Researcher: The target is a phosphotyrosine protein phosphatase I domain-containing protein from a Candidatus Lokiarchaeota archaeon.

Target sequence: MKKVKILFICYSAQNRSPTASKMYNNIFDTEAMGLYKNAQFDLNDELETKLKWCNRVFVMEEELETVIRRHFPNLAIEKKITNLDVPDVYEINEPTLKLKIKEKMKPYIEELCSHQINKR

Starting minibinder: NPMTKEEIIKAVNERKAIAKGLTREEFEDKVKDLLEEIKSRNPDISELKLFAMRIYQIMFWKKVHGQ

Predicted structure:
């Protein structure tokens, strides 16, 4: 069974996307990154490489999706990008953050799991 | 001279205080002025990089305001 490859993207604090990745890495093949590491915009090969690697993208804020679409318009059309709208007010692995991410991911989980299971 | 750790922390706290005291519109106006100055000093800077810097500043303002 081939796992769906999910890329979680947040700002630069690396709290939201690493938490989401850890929450789902037993079910899906997950990766996390931030677009603004060390308060600098870091669009080196990492973002392009991970966009090419993934099947699905979840961003924590609308502005992140805008940056991705401006810089990689073709990949952004090819990859389905969804904004989870999780504010940058949490610490890594905080229980309230996990609950928020679970709430926001719930509409997508059954579809993502069906893509991993052989067609029946 | 490279900045000490204490100077870096102080600079960050000053940026947070400034952003905290401004509405989003006021902060975006200051960011616009900053980016125009950066562009004047670096005329070959790409518009994509300037856009990414603008978005970074907006997200910083949101973080400071708990949004």

Modeller: Every structure and effect here comes from a computed prediction of the interface, not from measurement.

Researcher: What does E25S/M59V do? Binder E25 has no steady contact, while M59, in helix 3, lies against target Y11, E61, E63 and L64.

Modeller: It is predicted to stabilize the complex and becomes the parent sequence. V59 keeps Y11 and E63, S25 makes no contact, and binder K49 gains a salt bridge to target D42. Compact valine may let the helix settle better, though neither substitution is isolated.

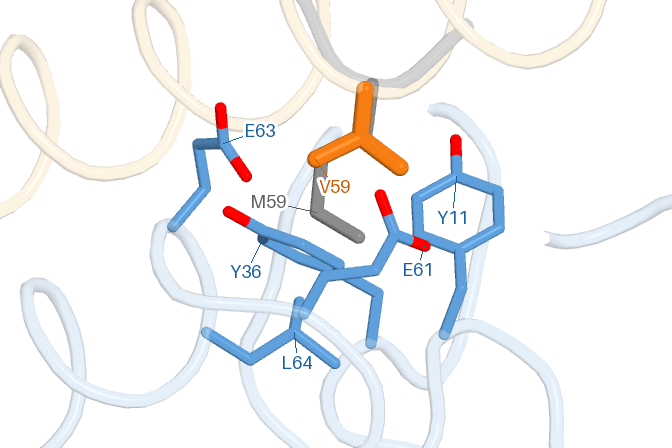
M59V beside target Y11, E61, E63 and L64, with old side chains gray, new ones orange and target residues blue. In every panel, a dashed line is a polar contact in that particular model; the text follows the consensus of the predictions, so the two can differ.

Researcher: And R24H/G66Y? R24, in helix 2, forms a salt bridge with target E63, and loop residue G66 grazes target V89.

Modeller: This is predicted to destabilize the complex greatly, leaving no reliable pose. Histidine, shorter and mostly neutral, probably cannot replace that bridge.

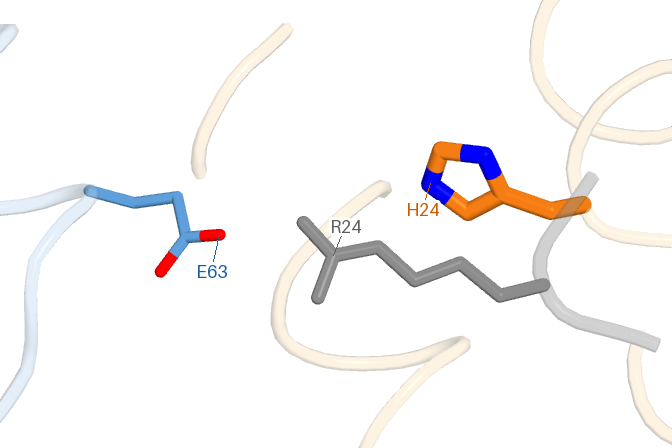
R24H beside target E63.

Researcher: Next is L48N/A52V, in helix 3. L48 rests on target R70 and H71, and A52's backbone hydrogen-bonds to target Y36.

Modeller: A large destabilization is predicted, with placement uncertain. Asparagine may sacrifice hydrophobic packing, or branched valine may crowd Y36.

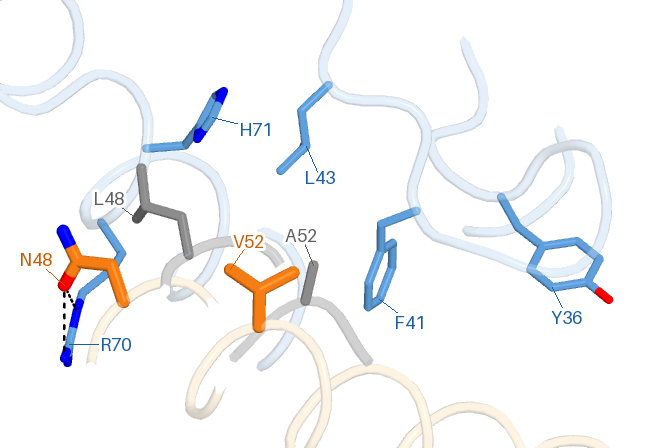
L48N/A52V near target Y36, R70 and H71.

Researcher: What about K5Y/A52S/R54K? Of these, only A52 has a steady contact, with target Y36.

Modeller: The candidate is predicted to stabilize the complex greatly, so it takes over as parent sequence. Y5 packs against target F41 and hydrogen-bonds to D42, while binder I8, I9 and V12 also meet F41. S52 adds a hydrogen bond to Y36, and K54 contacts nothing. Enclosing the aromatic F41 with helix 1 plausibly explains the joint gain.

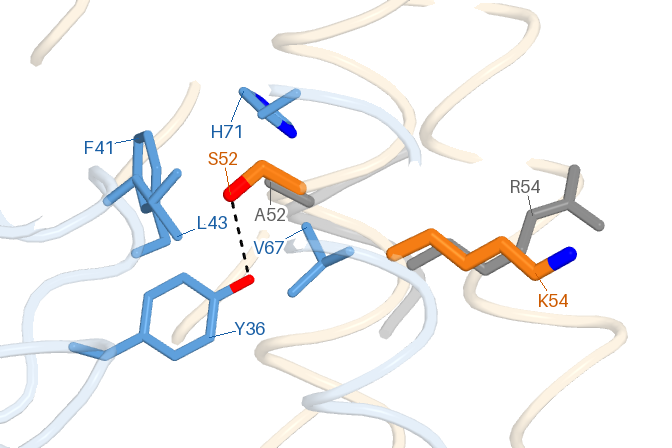
A52S/R54K near target Y36, F41 and H71.

Researcher: How does R24Q/I55R fare? R24 pairs with target E63, and I55, in helix 3, sits on target E63 and V67.

Modeller: It is predicted to destabilize the complex severely, and no dependable pose emerges. Glutamine removes a charge partner, while arginine may be hard to bury against V67.

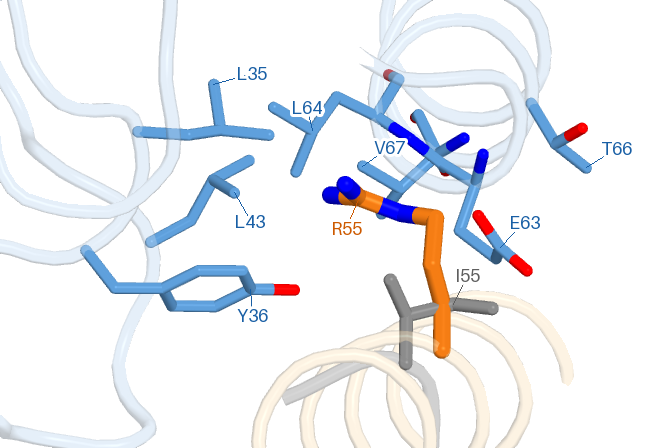
I55R overlaid on the earlier pose, near target E63 and V67.

Researcher: Consider Y5F/L48R/I55L. Y5 touches target F41 and D42, L48 touches R70 and H71, and I55 touches E63 and V67.

Modeller: Strong destabilization is predicted, without a trustworthy pose. Phenylalanine lacks tyrosine's hydroxyl, arginine could repel target R70, and leucine changes the packing shape. Any could be responsible.

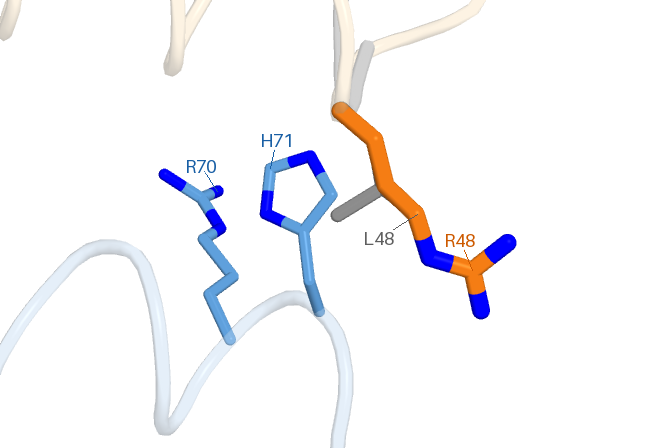
L48R overlaid on the earlier pose, near target R70 and H71.

Researcher: And Y56F/K63D, in helix 3? Y56 nestles among target Y11, Y36, A39, Q40 and F41, hydrogen-bonding to Y11 and the A39 backbone. K63 leans on target D88.

Modeller: The pair is predicted to destabilize the complex sharply, leaving the pose unresolved. Losing the hydroxyl may cost a hydrogen bond, and aspartate could repel D88.

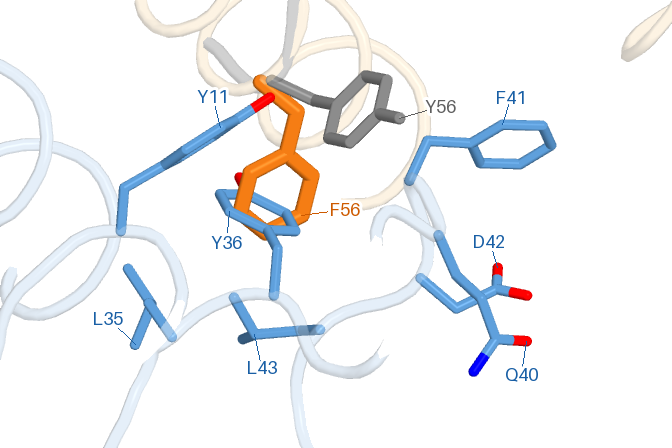
Y56F overlaid on the earlier pose, near target Y11, Y36 and F41.

Researcher: What of Y56R/Q67N? Y56 fills that same pocket, and terminal Q67 shares a backbone hydrogen bond with target D88.

Modeller: Again a large destabilization is predicted, with no reliable placement. Flexible, charged arginine probably fits poorly among the aromatic rings, though Q67N may contribute.

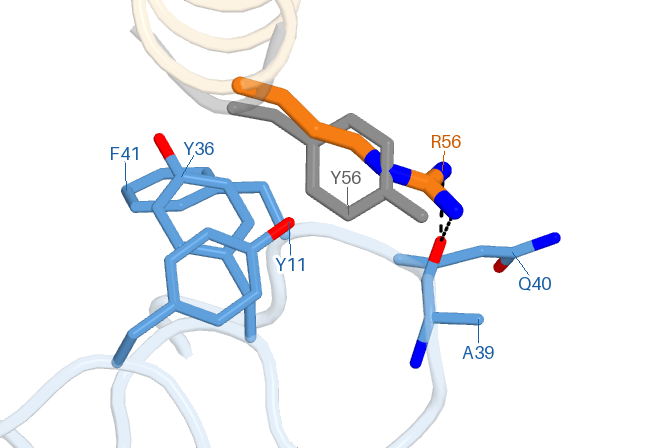
Y56R near target Y11, Y36, A39 and F41.

Researcher: Next comes M53L/F60M/K63R, all in helix 3. M53 contacts target F41, F60 brushes Y11, and K63 contacts D88.

Modeller: It is predicted to destabilize the complex. L53 and M60 keep similar contacts. R63 forms salt bridges with target E61 and D88 but approaches the positive target R16, and binder V12 loses F41. Repulsion and lost packing may outweigh the bridges.

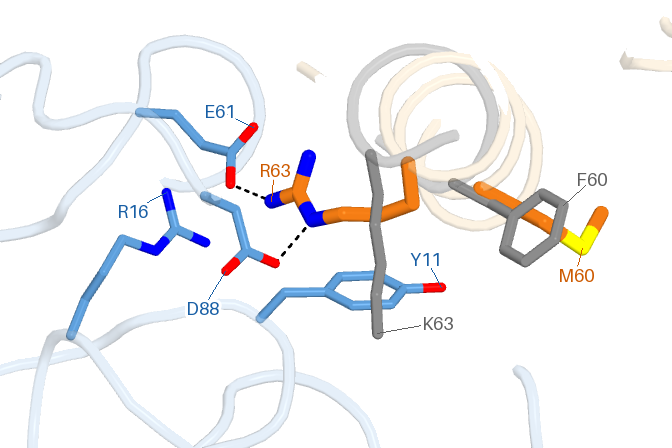
K63R/F60M near target Y11, R16, E61 and D88.

Researcher: How about K16R/K49L/F51I? K16, in helix 1, skims target A39, K49 pairs with D42, and F51, in helix 3, covers T66, V67 and R70.

Modeller: The prediction is heavy destabilization and an uncertain pose. Leucine cannot form the salt bridge, and isoleucine probably covers less of the target helix than phenylalanine.

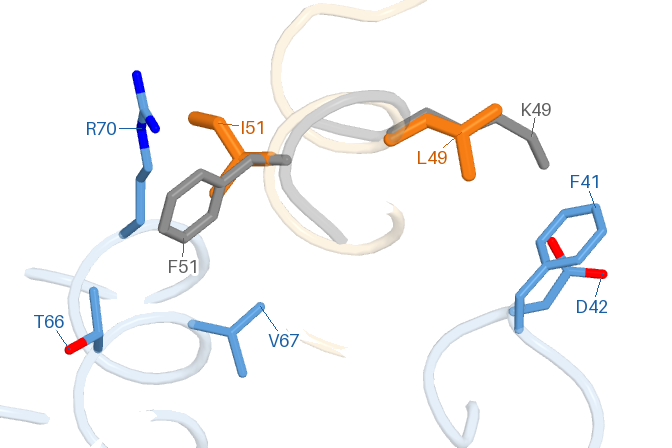
F51I/K49L overlaid on the earlier pose, near target D42, T66, V67 and R70.

Researcher: And K16Q/F60I, whose old residues only graze target A39 and Y11, respectively?

Modeller: Predicted stability is essentially unchanged, so the parent sequence stays. Q16 has no steady contact and I60 packs against Y11, while binder Y56 trades its Y11 hydrogen bond for one to Y36 and loses packing on A39. Gains and losses may cancel.

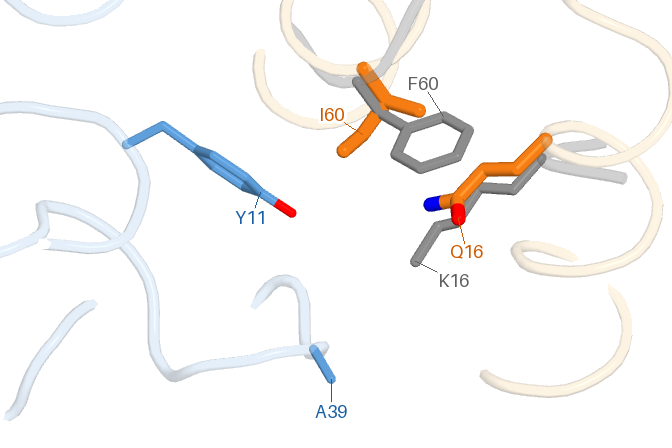
F60I/K16Q near target Y11 and A39.

Researcher: What does K49I/I55N do? K49 pairs with target D42, and I55 lies on E63 and V67.

Modeller: It is predicted to destabilize the complex greatly, with no credible pose. Losing a charge pair and putting a polar group against V67 could both hurt.

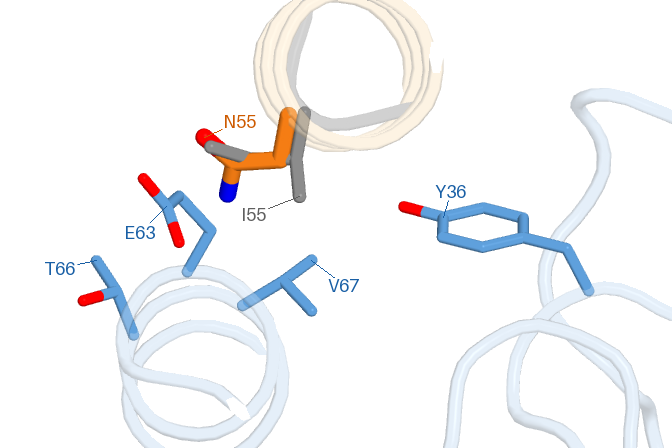
I55N overlaid on the earlier pose, near target E63 and V67.

Researcher: Take I8L/M53F/F60Y. I8 and M53 flank target F41, and F60 lightly touches Y11.

Modeller: A large destabilization is predicted. All three keep their contacts, but binder Y56 loses its hydrogen bond to target A39 and its packing on Q40. Reshaping the pocket around F41 may displace it, though the contacts hardly explain so large a drop.

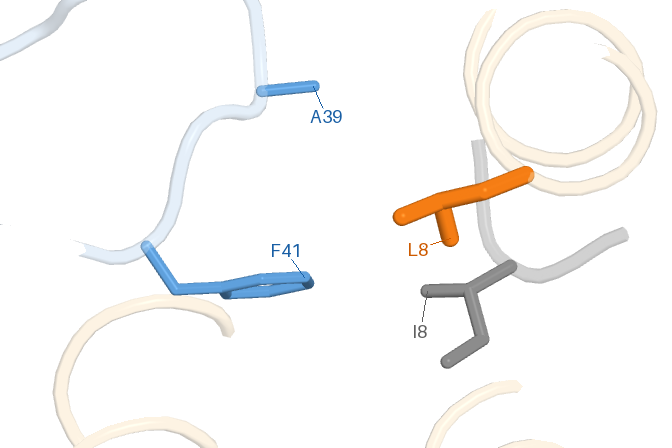
I8L near target A39 and F41.

Researcher: And K49Y/Y56W? K49 bridges to target D42, and Y56 occupies the pocket between Y11, Y36 and F41.

Modeller: This candidate is predicted to destabilize the complex severely, leaving placement unclear. The salt bridge cannot form, and tryptophan may be too bulky.

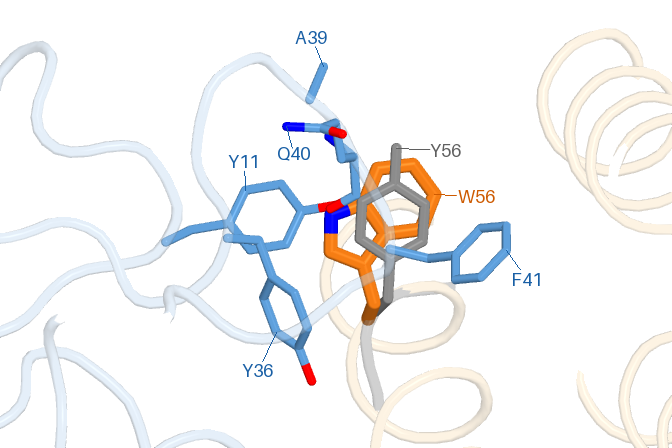
Y56W overlaid on the earlier pose, near target Y11, Y36 and F41.

Researcher: What about I9V/S52D? I9 touches target F41, and S52 hydrogen-bonds to Y36.

Modeller: Predicted stability holds about level, and neither is kept. V9 retains F41, and D52 hydrogen-bonds to target Y36 and H71, but binder Y56 loses its Y11 hydrogen bond and Y36 packing. Those losses may offset the new bond.

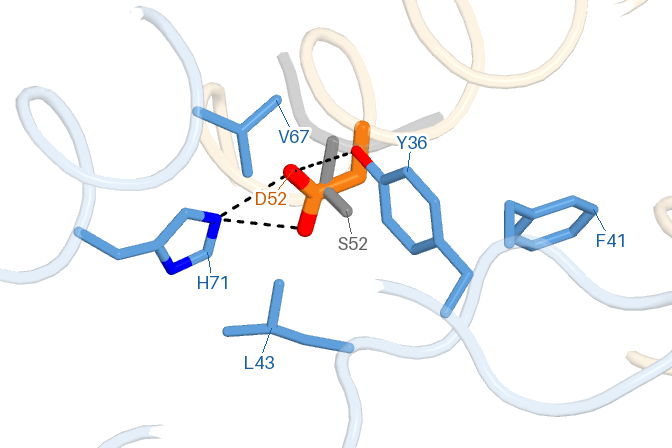
S52D near target Y36, L43 and H71.

Researcher: How does D44E/Q57L fare? Neither D44, in a loop, nor Q57, in helix 3, steadily touches the target.

Modeller: It is predicted to stabilize the complex and becomes the parent sequence. Neither new residue makes steady contact, so the interface offers no explanation. Leucine might support the binder's own helix.

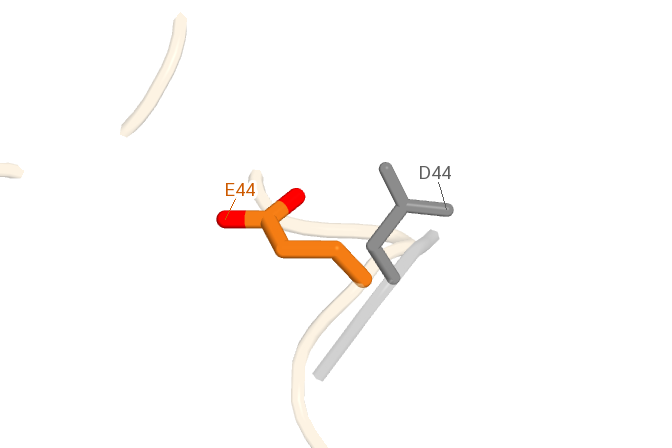
D44E, with no target residue close enough to draw.

Researcher: And E7D/S52D? E7, in helix 1, has no steady contact. S52 now rests on target L43, its backbone bonded to Y36.

Modeller: This is predicted to stabilize the complex, and both are kept. D52 retains those contacts and adds packing and a hydrogen bond with target H71, while D7 makes none. Reaching H71 may help, but S52D brought no net gain alongside I9V, so context seems to matter.

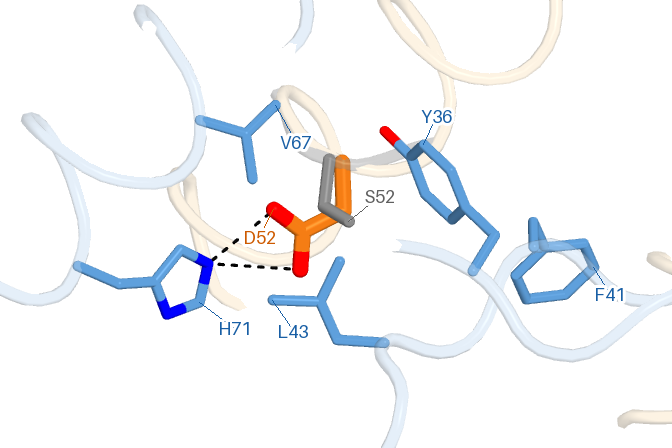
S52D near target Y36, L43 and H71.

Researcher: Which candidate is best overall?

Modeller: That last one, predicted to form a far more stable complex than the start. It carries K5Y/E7D/E25S/D44E/A52D/R54K/Q57L/M59V.

Final sequence: NPMTYEDIIKAVNERKAIAKGLTRSEFEDKVKDLLEEIKSRNPEISELKLFDMKIYLIVFWKKVHGQ

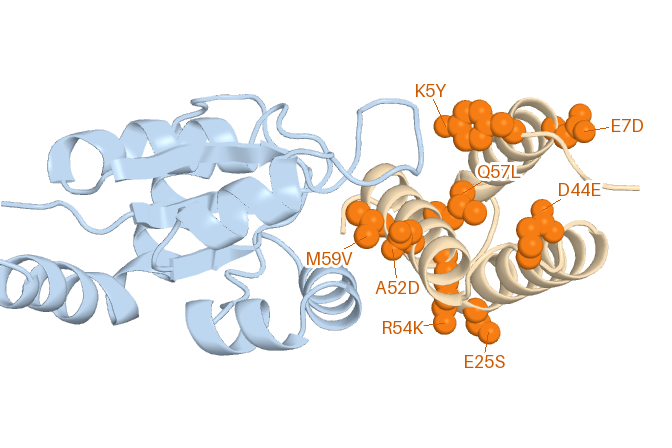
The final complex, with the target pale blue, the binder pale orange and changed side chains as orange spheres.

Researcher: What does this target want from a binder?

Modeller: The predictions favor enclosing target F41 with binder Y5, I8, I9, V12 and M53, with Y56 seated among target Y11, Y36 and F41. Hydrophobic L48, F51 and I55 cover the target helix around V67 and R70, and compact V59 meets Y11. Position 52 suits a small polar side chain, serine or aspartate, near target Y36 and H71. Positive residues face the target's acids: R24 at E63, K49 at D42, K62 at E61 and E63, and K63 at D88.

The predictions argue against removing those charges, placing like charges together, putting polar residues at 48 or 55, and replacing Y56, even with another aromatic. Since substitutions always come in groups, these preferences remain inferences.